# Substitutions in a minibinder against a STAS/SEC14 domain-containing protein

The target is a STAS/SEC14 domain-containing protein from Mesoflavibacter.

Target sequence: MENPNQNQVREIFTTEIGKFYFLDRIVIGEIDHGATLTYQKSLEVIEKAKKMYGEKTNLAYISNRINPYSVRPTDWLKIYSLKKSNVVSFSIVTSSQSSWANLLLERYFCDTNVNVFNTLSKAISFSKTILDSLEQHKTKAS

Starting binder sequence: SKEEVELRQKQLEELKKLVDQLYDELKEEGIPEDDEYFKKYKKFKKAVEKFEKEVEEMAEEVEEEEQ

Folding the sequences together gives this model.
């Protein structure tokens, strides 16, 4: 797996459950081995992103799944039920074939297209493409 | 193809397990059936039932084409 620090990282937000790397309009999350991600912890990351980018900036989130970790289905439901997010692209990076059933669940709950990649660089490139496309649309509409 | 149908059937089986697990956890947390989370669960369960019907239709089409 590629190290996020090899990209233009603006800030690293270290929490009790993992590290979140803040790039230009892209947030990359790496959850610690054996941690439990909860709805409340996801809100902390969302608030940090608002401080970094403002509430109106379109963002892409990349879940870089380099470690096994736990999320209860109800926490997934609550996380994906957040309606006030400016996350317009959600990507998952995994090198294993595990958890494909959970990937299907995430795709059904997520209002935003969920894309799966086997490398971090592909996810970053895809995210930039989506973000750039939406910014061009906004410029033309105004 | 027959391989695509078999993948979809496996995906369906795992989704049905997740539907059951989600129900159990909502009940464990004491979330009432009129709550928005429970309503989303019901919509998810219904989507899985629709997916099951689609997979069954795909399986029938593959069998007809291979004959």
């Amino acid at each position: 797996m590629e190290n996020p620090n090899q990209n233009q990282v603006r800030e690293i937000f270290t929490t009790e459950i993992g590290k979140f790397y803040f790039l230009d309009r892209i947030v990359i999350g790496e959850i610690d081995h054996g941690a439990t991600l909860t709805y409340q912890k996801s809100l902390e990351v969302i608030e940090k992103a608002k401080k970094m980018y403002g509430e109106k900036t379109n963002l892409a989130y990349i879940s870089n799944r380099i470690n096994p970790y736990s999320v209860r289905p109800t926490d997934w439901l609550k996380i994906y039920s957040l309606k006030k997010s400016n996350v317009v692209s959600f990507s998952i990076v995994t090198s294993s074939q595990s958890s494909w059933a959970n990937l299907l669940l995430e795709r059904y709950f997520c209002d935003t297209n969920v894309n799966v990649f086997n490398t971090l660089s592909k996810a970053i490139s895809f995210s930039k493409t989506i973000l750039d496309s939406l910014e061009q649309h906004k410029t033309k509409a105004s | 193809s027959k391989e695509e149908v078999e993948l979809r059937q496996k995906q369906l089986e795992e989704l049905k397990k997740l539907v059951d697990q989600l129900y159990d956890e909502l009940k464990e947390e004491g979330i009432p059936e009129d709550d928005e989370y429970f309503k989303k669960y019901k919509k998810f369960k219904k989507a899985v039932e629709k997916f099951e019907k689609e997979v069954e239709e795909m399986a029938e089409e593959v069998e007809e084409e291979e004959q």

The structures and binding effects described here, however plausible, were computed and not measured.

## E14H + E29D

Predicted affinity was lower with E14H + E29D, and the variant could not be placed reliably on the target. In the binder's first helix, Glu14 had rested against target Trp100 and Ala101, while Glu29 formed salt bridges with Arg72 and Lys78 and a hydrogen bond with Thr74. The shorter aspartate may not have reached those partners, though the histidine could also have been responsible.

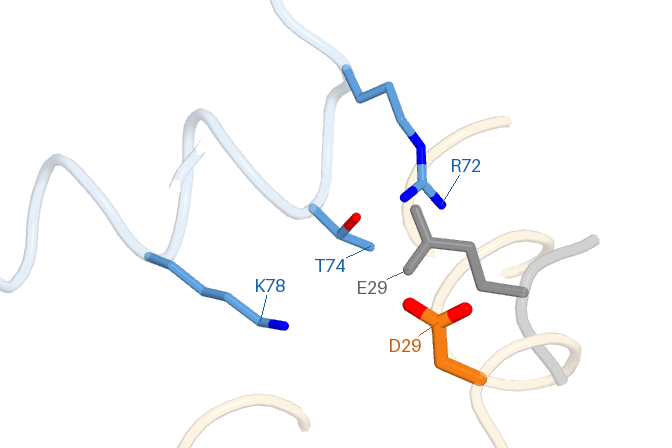
E29D beside target Arg72, Thr74 and Lys78, with the old side chain gray, the new one orange and target residues blue. Here and below, any dashes link polar atoms that lie close in one sampled model; some don't hold up in repeat predictions, and the text doesn't count them.

## E36K + K53E

E36K + K53E had a positive predicted effect and became the best design so far. Neither position, both in the binder's second helix, touched the target consistently before or after. Elsewhere, binder Leu15 gained contact with target Trp100, Leu18 with Asn102, and Lys43 formed a backbone hydrogen bond with Tyr108. The charge swaps may have acted indirectly.

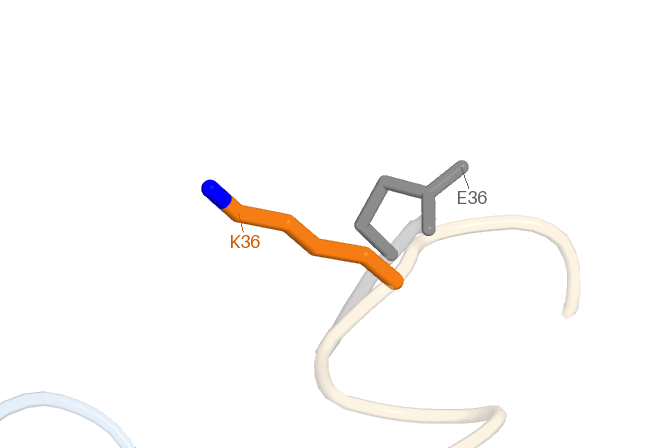
E36K, with no target residue close enough to be drawn.

## K36E + K42M + E53K

K36E + K42M + E53K was expected to reduce affinity sharply. It undid both charge swaps and added a methionine to the second helix. None of these positions had held a steady target contact, so the contacts did not explain why the modelled complex became uncertain.

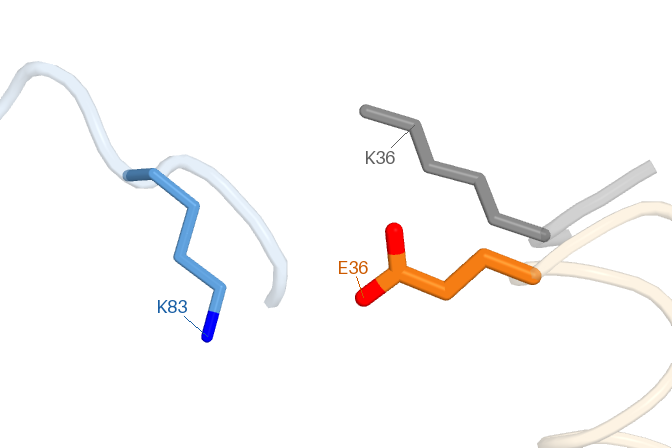
K36E near target Lys83.

## Q11E + L22K + I31A

With Q11E + L22K + I31A, predicted affinity was much lower, and no dependable binding mode emerged. Binder Gln11 had lain against target Trp100, Leu22 against Pro73, Thr74 and Phe109, and the loop residue Ile31 had only grazed Lys78. Placing a charged lysine in the largely nonpolar site at position 22 was a plausible cause.

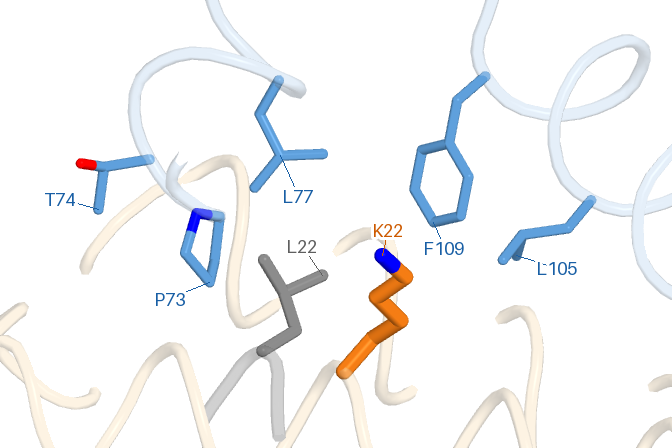
L22K among target Pro73, Thr74, Leu77, Leu105 and Phe109.

## E25H + K43R

The predicted effect of E25H + K43R was strongly negative, leaving the binder's placement unresolved. Binder Glu25 had formed a salt bridge with target Arg72 and hydrogen bonds with Thr74, including its backbone. Histidine lacks the negative charge that suits this site. The backbone bond between binder Lys43 and target Tyr108 may also have been disturbed.

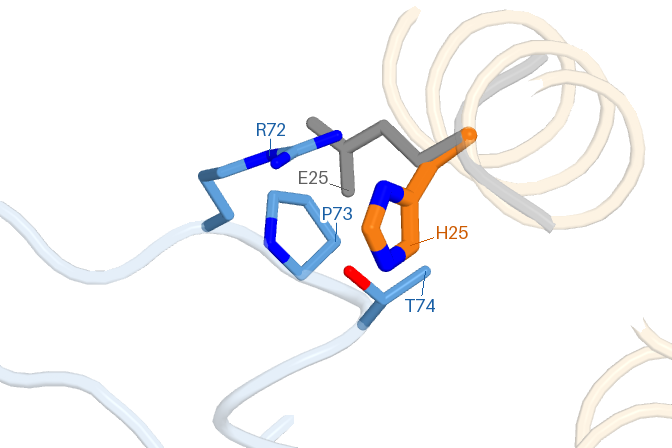
E25H laid onto the earlier design's pose, beside target Arg72, Pro73 and Thr74.

## Q21F + Y37E

Q21F + Y37E gave far lower predicted affinity and no trustworthy complex. Binder Gln21 had touched target Pro73, and Tyr37 had covered Leu77, Lys78 and Ser81. Glutamate might pair with Lys78 but could hardly replace an aromatic ring against leucine, and phenylalanine may have crowded Pro73.

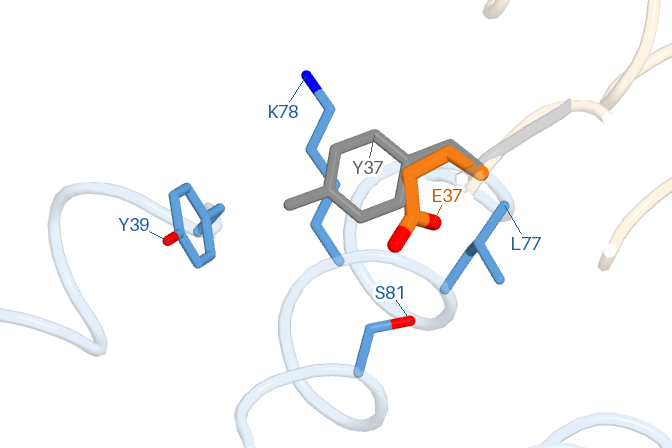
Y37E laid onto the earlier design's pose, with target Tyr39, Leu77, Lys78 and Ser81.

## Q11N + L15A + K43R

Q11N + L15A + K43R was expected to reduce affinity. Binder Asn11 kept the contact with target Trp100, but Ala15 only brushed Trp100 and Ala101, where leucine had packed against both and against Leu104. Arg43 lost the backbone bond to Tyr108. These losses apparently outweighed new contacts from binder Lys40 to target Phe109 and Asp111.

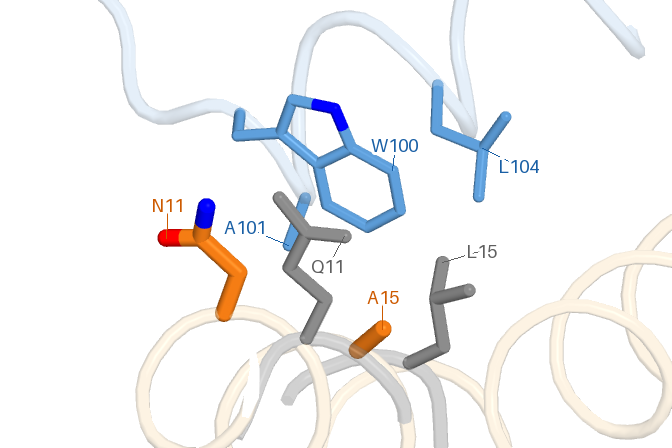
L15A and Q11N near target Trp100, Ala101 and Leu104.

## L26I + F44L

Predicted affinity was far lower for L26I + F44L, whose position on the target was uncertain. Binder Phe44 had sat against the hydrophobic patch of target Leu105, Tyr108 and Phe109, which a smaller leucine probably filled less well. At position 26, branching close to the backbone may have altered the contact with target Thr74.

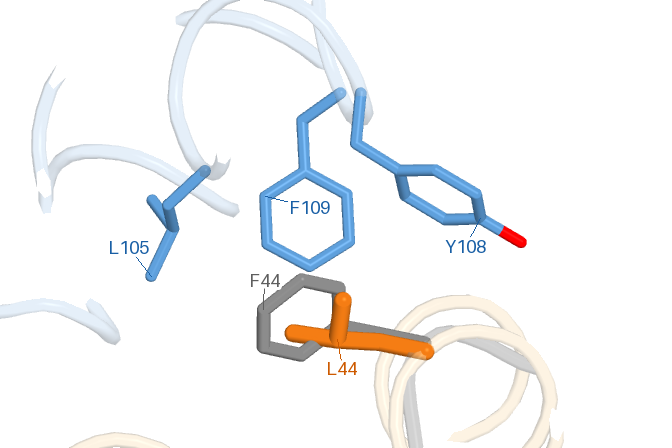
F44L laid onto the earlier design's pose, facing target Leu105, Tyr108 and Phe109.

## L18F + L22F + F51L

L18F + L22F + F51L had a large negative predicted effect and yielded no reliable arrangement. Binder Leu18 had fitted against target Ala101, Asn102 and Leu105, with Leu22 one helical turn away against Pro73, Thr74 and Phe109. Two rings may have overfilled this space, while F51L removed an aromatic partner of target Trp100.

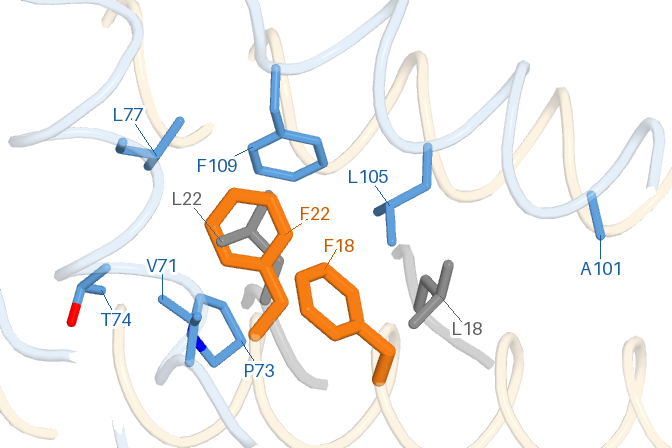
L18F and L22F among target Val71, Pro73, Thr74, Leu77, Ala101, Leu105 and Phe109.

## R8V + E25A

R8V + E25A was expected to reduce affinity greatly, and the complex was poorly defined. Binder Arg8 had made no lasting target contact. That left E25A the likelier cause, since a methyl group cannot form a salt bridge with target Arg72 or accept hydrogen bonds from Thr74.

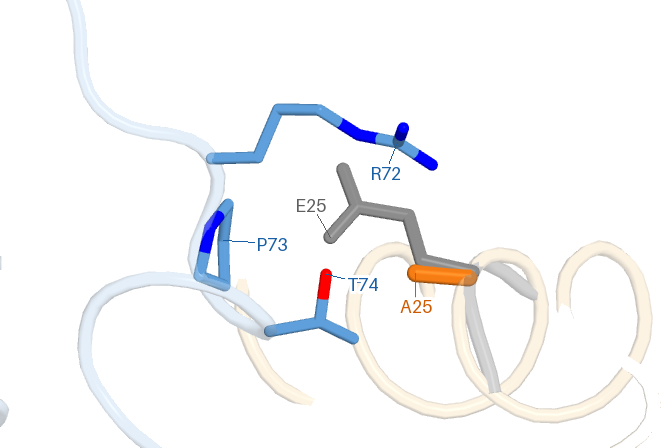
E25A laid onto the earlier design's pose, near target Arg72, Pro73 and Thr74.

## L15Q + E25Q

For L15Q + E25Q, the predicted effect was strongly negative, with no convincing placement. Glutamine at binder position 25 retained glutamate's shape and could still form hydrogen bonds, but offered no charge to target Arg72. L15Q also put a polar group against target Trp100, Ala101 and Leu104, so the importance of the charge was not isolated.

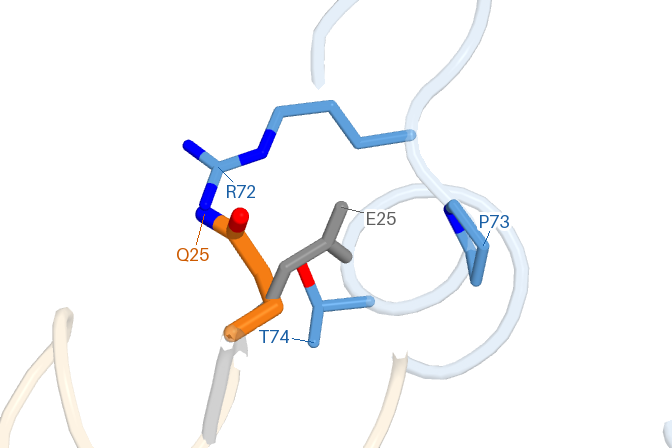
E25Q laid onto the earlier design's pose, next to target Arg72, Pro73 and Thr74.

## Q11N + L22T

Predicted affinity was higher with Q11N + L22T, which became the best design so far. Binder Asn11 stayed against target Trp100, and Thr22 kept Pro73 and Phe109 while giving up Thr74. A compact, uncharged residue may have suited position 22 better than lysine or phenylalanine had.

Binder Lys43 lost its backbone bond to target Tyr108, but Lys40 gained a salt bridge with Asp111 and both packing and a backbone hydrogen bond with Phe109. The same Lys40 contacts had appeared in Q11N + L15A + K43R, so they did not guarantee a gain.

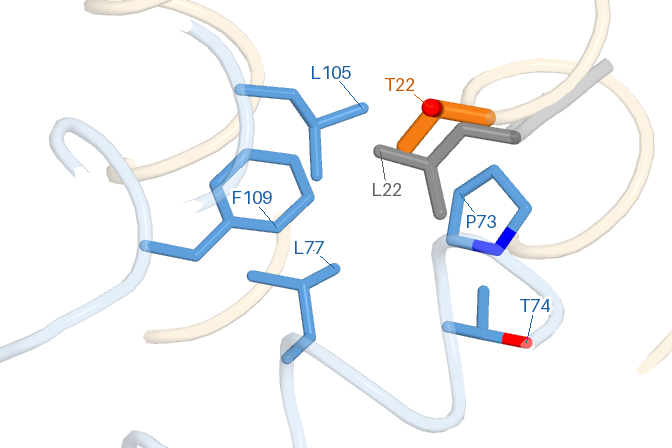
L22T among target Pro73, Thr74, Leu77, Leu105 and Phe109.

## E3A + L15A + F51Y

E3A + L15A + F51Y was expected to enhance affinity and was carried forward as the best design so far. Binder position 3 remained free of steady contacts, and Tyr51 kept a ring against target Trp100. Ala15 again left Leu104 and only skimmed Trp100 and Ala101, while binder Glu29 gained packing against target Thr74, as did Lys43 against Tyr108.

The smaller residue may have let the helices settle differently, though no substitution could be credited alone. In hindsight, K43R became the main suspect in Q11N + L15A + K43R, since the other two substitutions were now both accommodated, albeit in a different background.

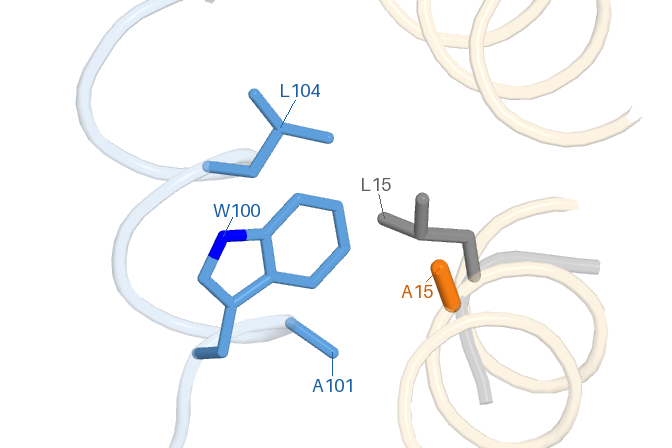
L15A facing target Trp100, Ala101 and Leu104.

## L18W + K40Y + F44V

The predicted effect of L18W + K40Y + F44V was severely negative, and the binding mode became uncertain. Tryptophan was probably too bulky for binder Leu18's site against target Ala101, Asn102 and Leu105. Tyrosine could not reproduce Lys40's salt bridge with target Asp111, and valine offered much less surface than Phe44 to target Leu104, Leu105, Tyr108 and Phe109.

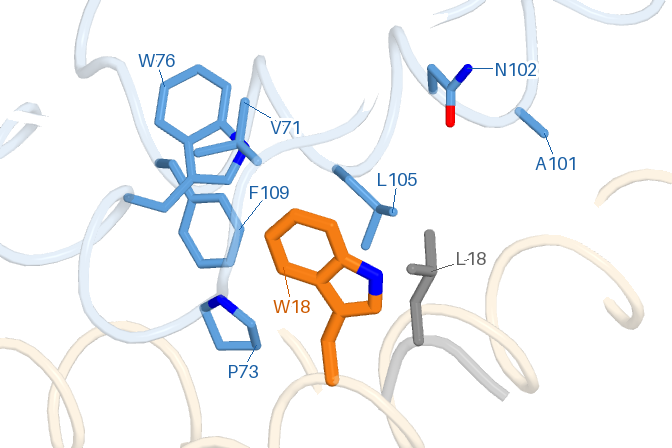
L18W among target Val71, Pro73, Trp76, Ala101, Asn102, Leu105 and Phe109.

## E25L + K36R + A47P

E25L + K36R + A47P left predicted affinity much lower, without a credible complex. Leucine lacked binder Glu25's capacity for polar bonds with target Arg72 and Thr74. Proline probably distorted the second helix where Ala47 had met target Tyr108, and Arg36 retained a positive charge at a position now close to target Lys83.

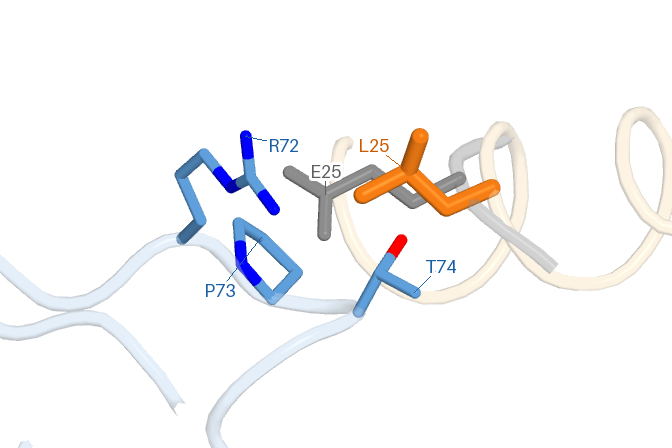
E25L beside target Arg72, Pro73 and Thr74.

## E25V + F44S

E25V + F44S was expected to reduce affinity substantially, and the binder could not be positioned with confidence. Valine removed the carboxylate that had engaged target Arg72 and Thr74, while serine removed the ring that had covered Leu104, Leu105, Tyr108 and Phe109. Either loss might have been enough.

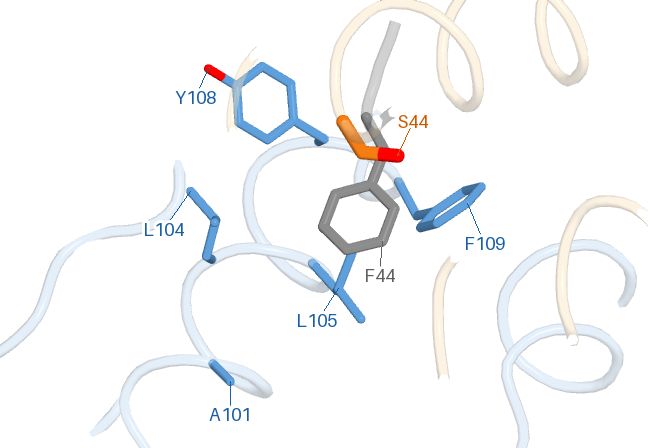
F44S facing target Ala101, Leu104, Leu105, Tyr108 and Phe109.

## The final design

The best design overall carried E3A + Q11N + L15A + L22T + E36K + F51Y + K53E. Its predicted affinity was far higher than that of the starting binder, and its interface was modelled with confidence.

Final binder sequence: SKAEVELRQKNLEEAKKLVDQTYDELKEEGIPEDDKYFKKYKKFKKAVEKYEEEVEEMAEEVEEEEQ

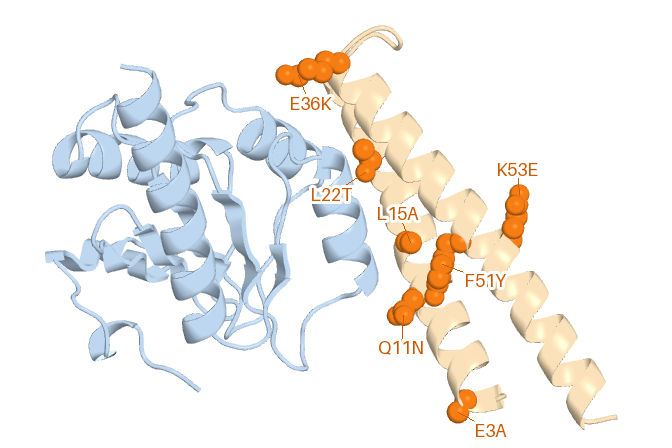
The whole final complex, with the target pale blue, the binder pale orange and side chains that differ from the start as orange spheres.

## What this target wants from a binder

The predictions favored acidic residues facing target Arg72, Thr74 and Lys78. Binder Glu25 appeared central, supported by Glu28 at Arg72 and Glu29 at Thr74 and Lys78. Every variant that replaced Glu25 had much lower predicted affinity, although each carried other substitutions too.

On the target's hydrophobic surface, the predictions favored aromatic binder residues: Phe44 against Leu104, Leu105, Tyr108 and Phe109, Tyr37 against Leu77 and Lys78, and Tyr51 against Trp100. More compact side chains suited the first helix, with Leu18 against target Ala101 and Leu105, Thr22 against Pro73 and Phe109, and Asn11 and Ala15 near Trp100. Binder Lys40 supplied a long, positive side chain that linked target Ser81, Phe109 and Asp111, while Lys43 and Ala47 rested against Tyr108.

The predictions argued against removing the charge at binder position 25, shrinking the aromatics at 37 or 44, placing rings at 18 or 22, burying a lysine at 22, using arginine at 43, or putting proline in the second helix. Because substitutions were always tested in groups, these preferences remain inferences.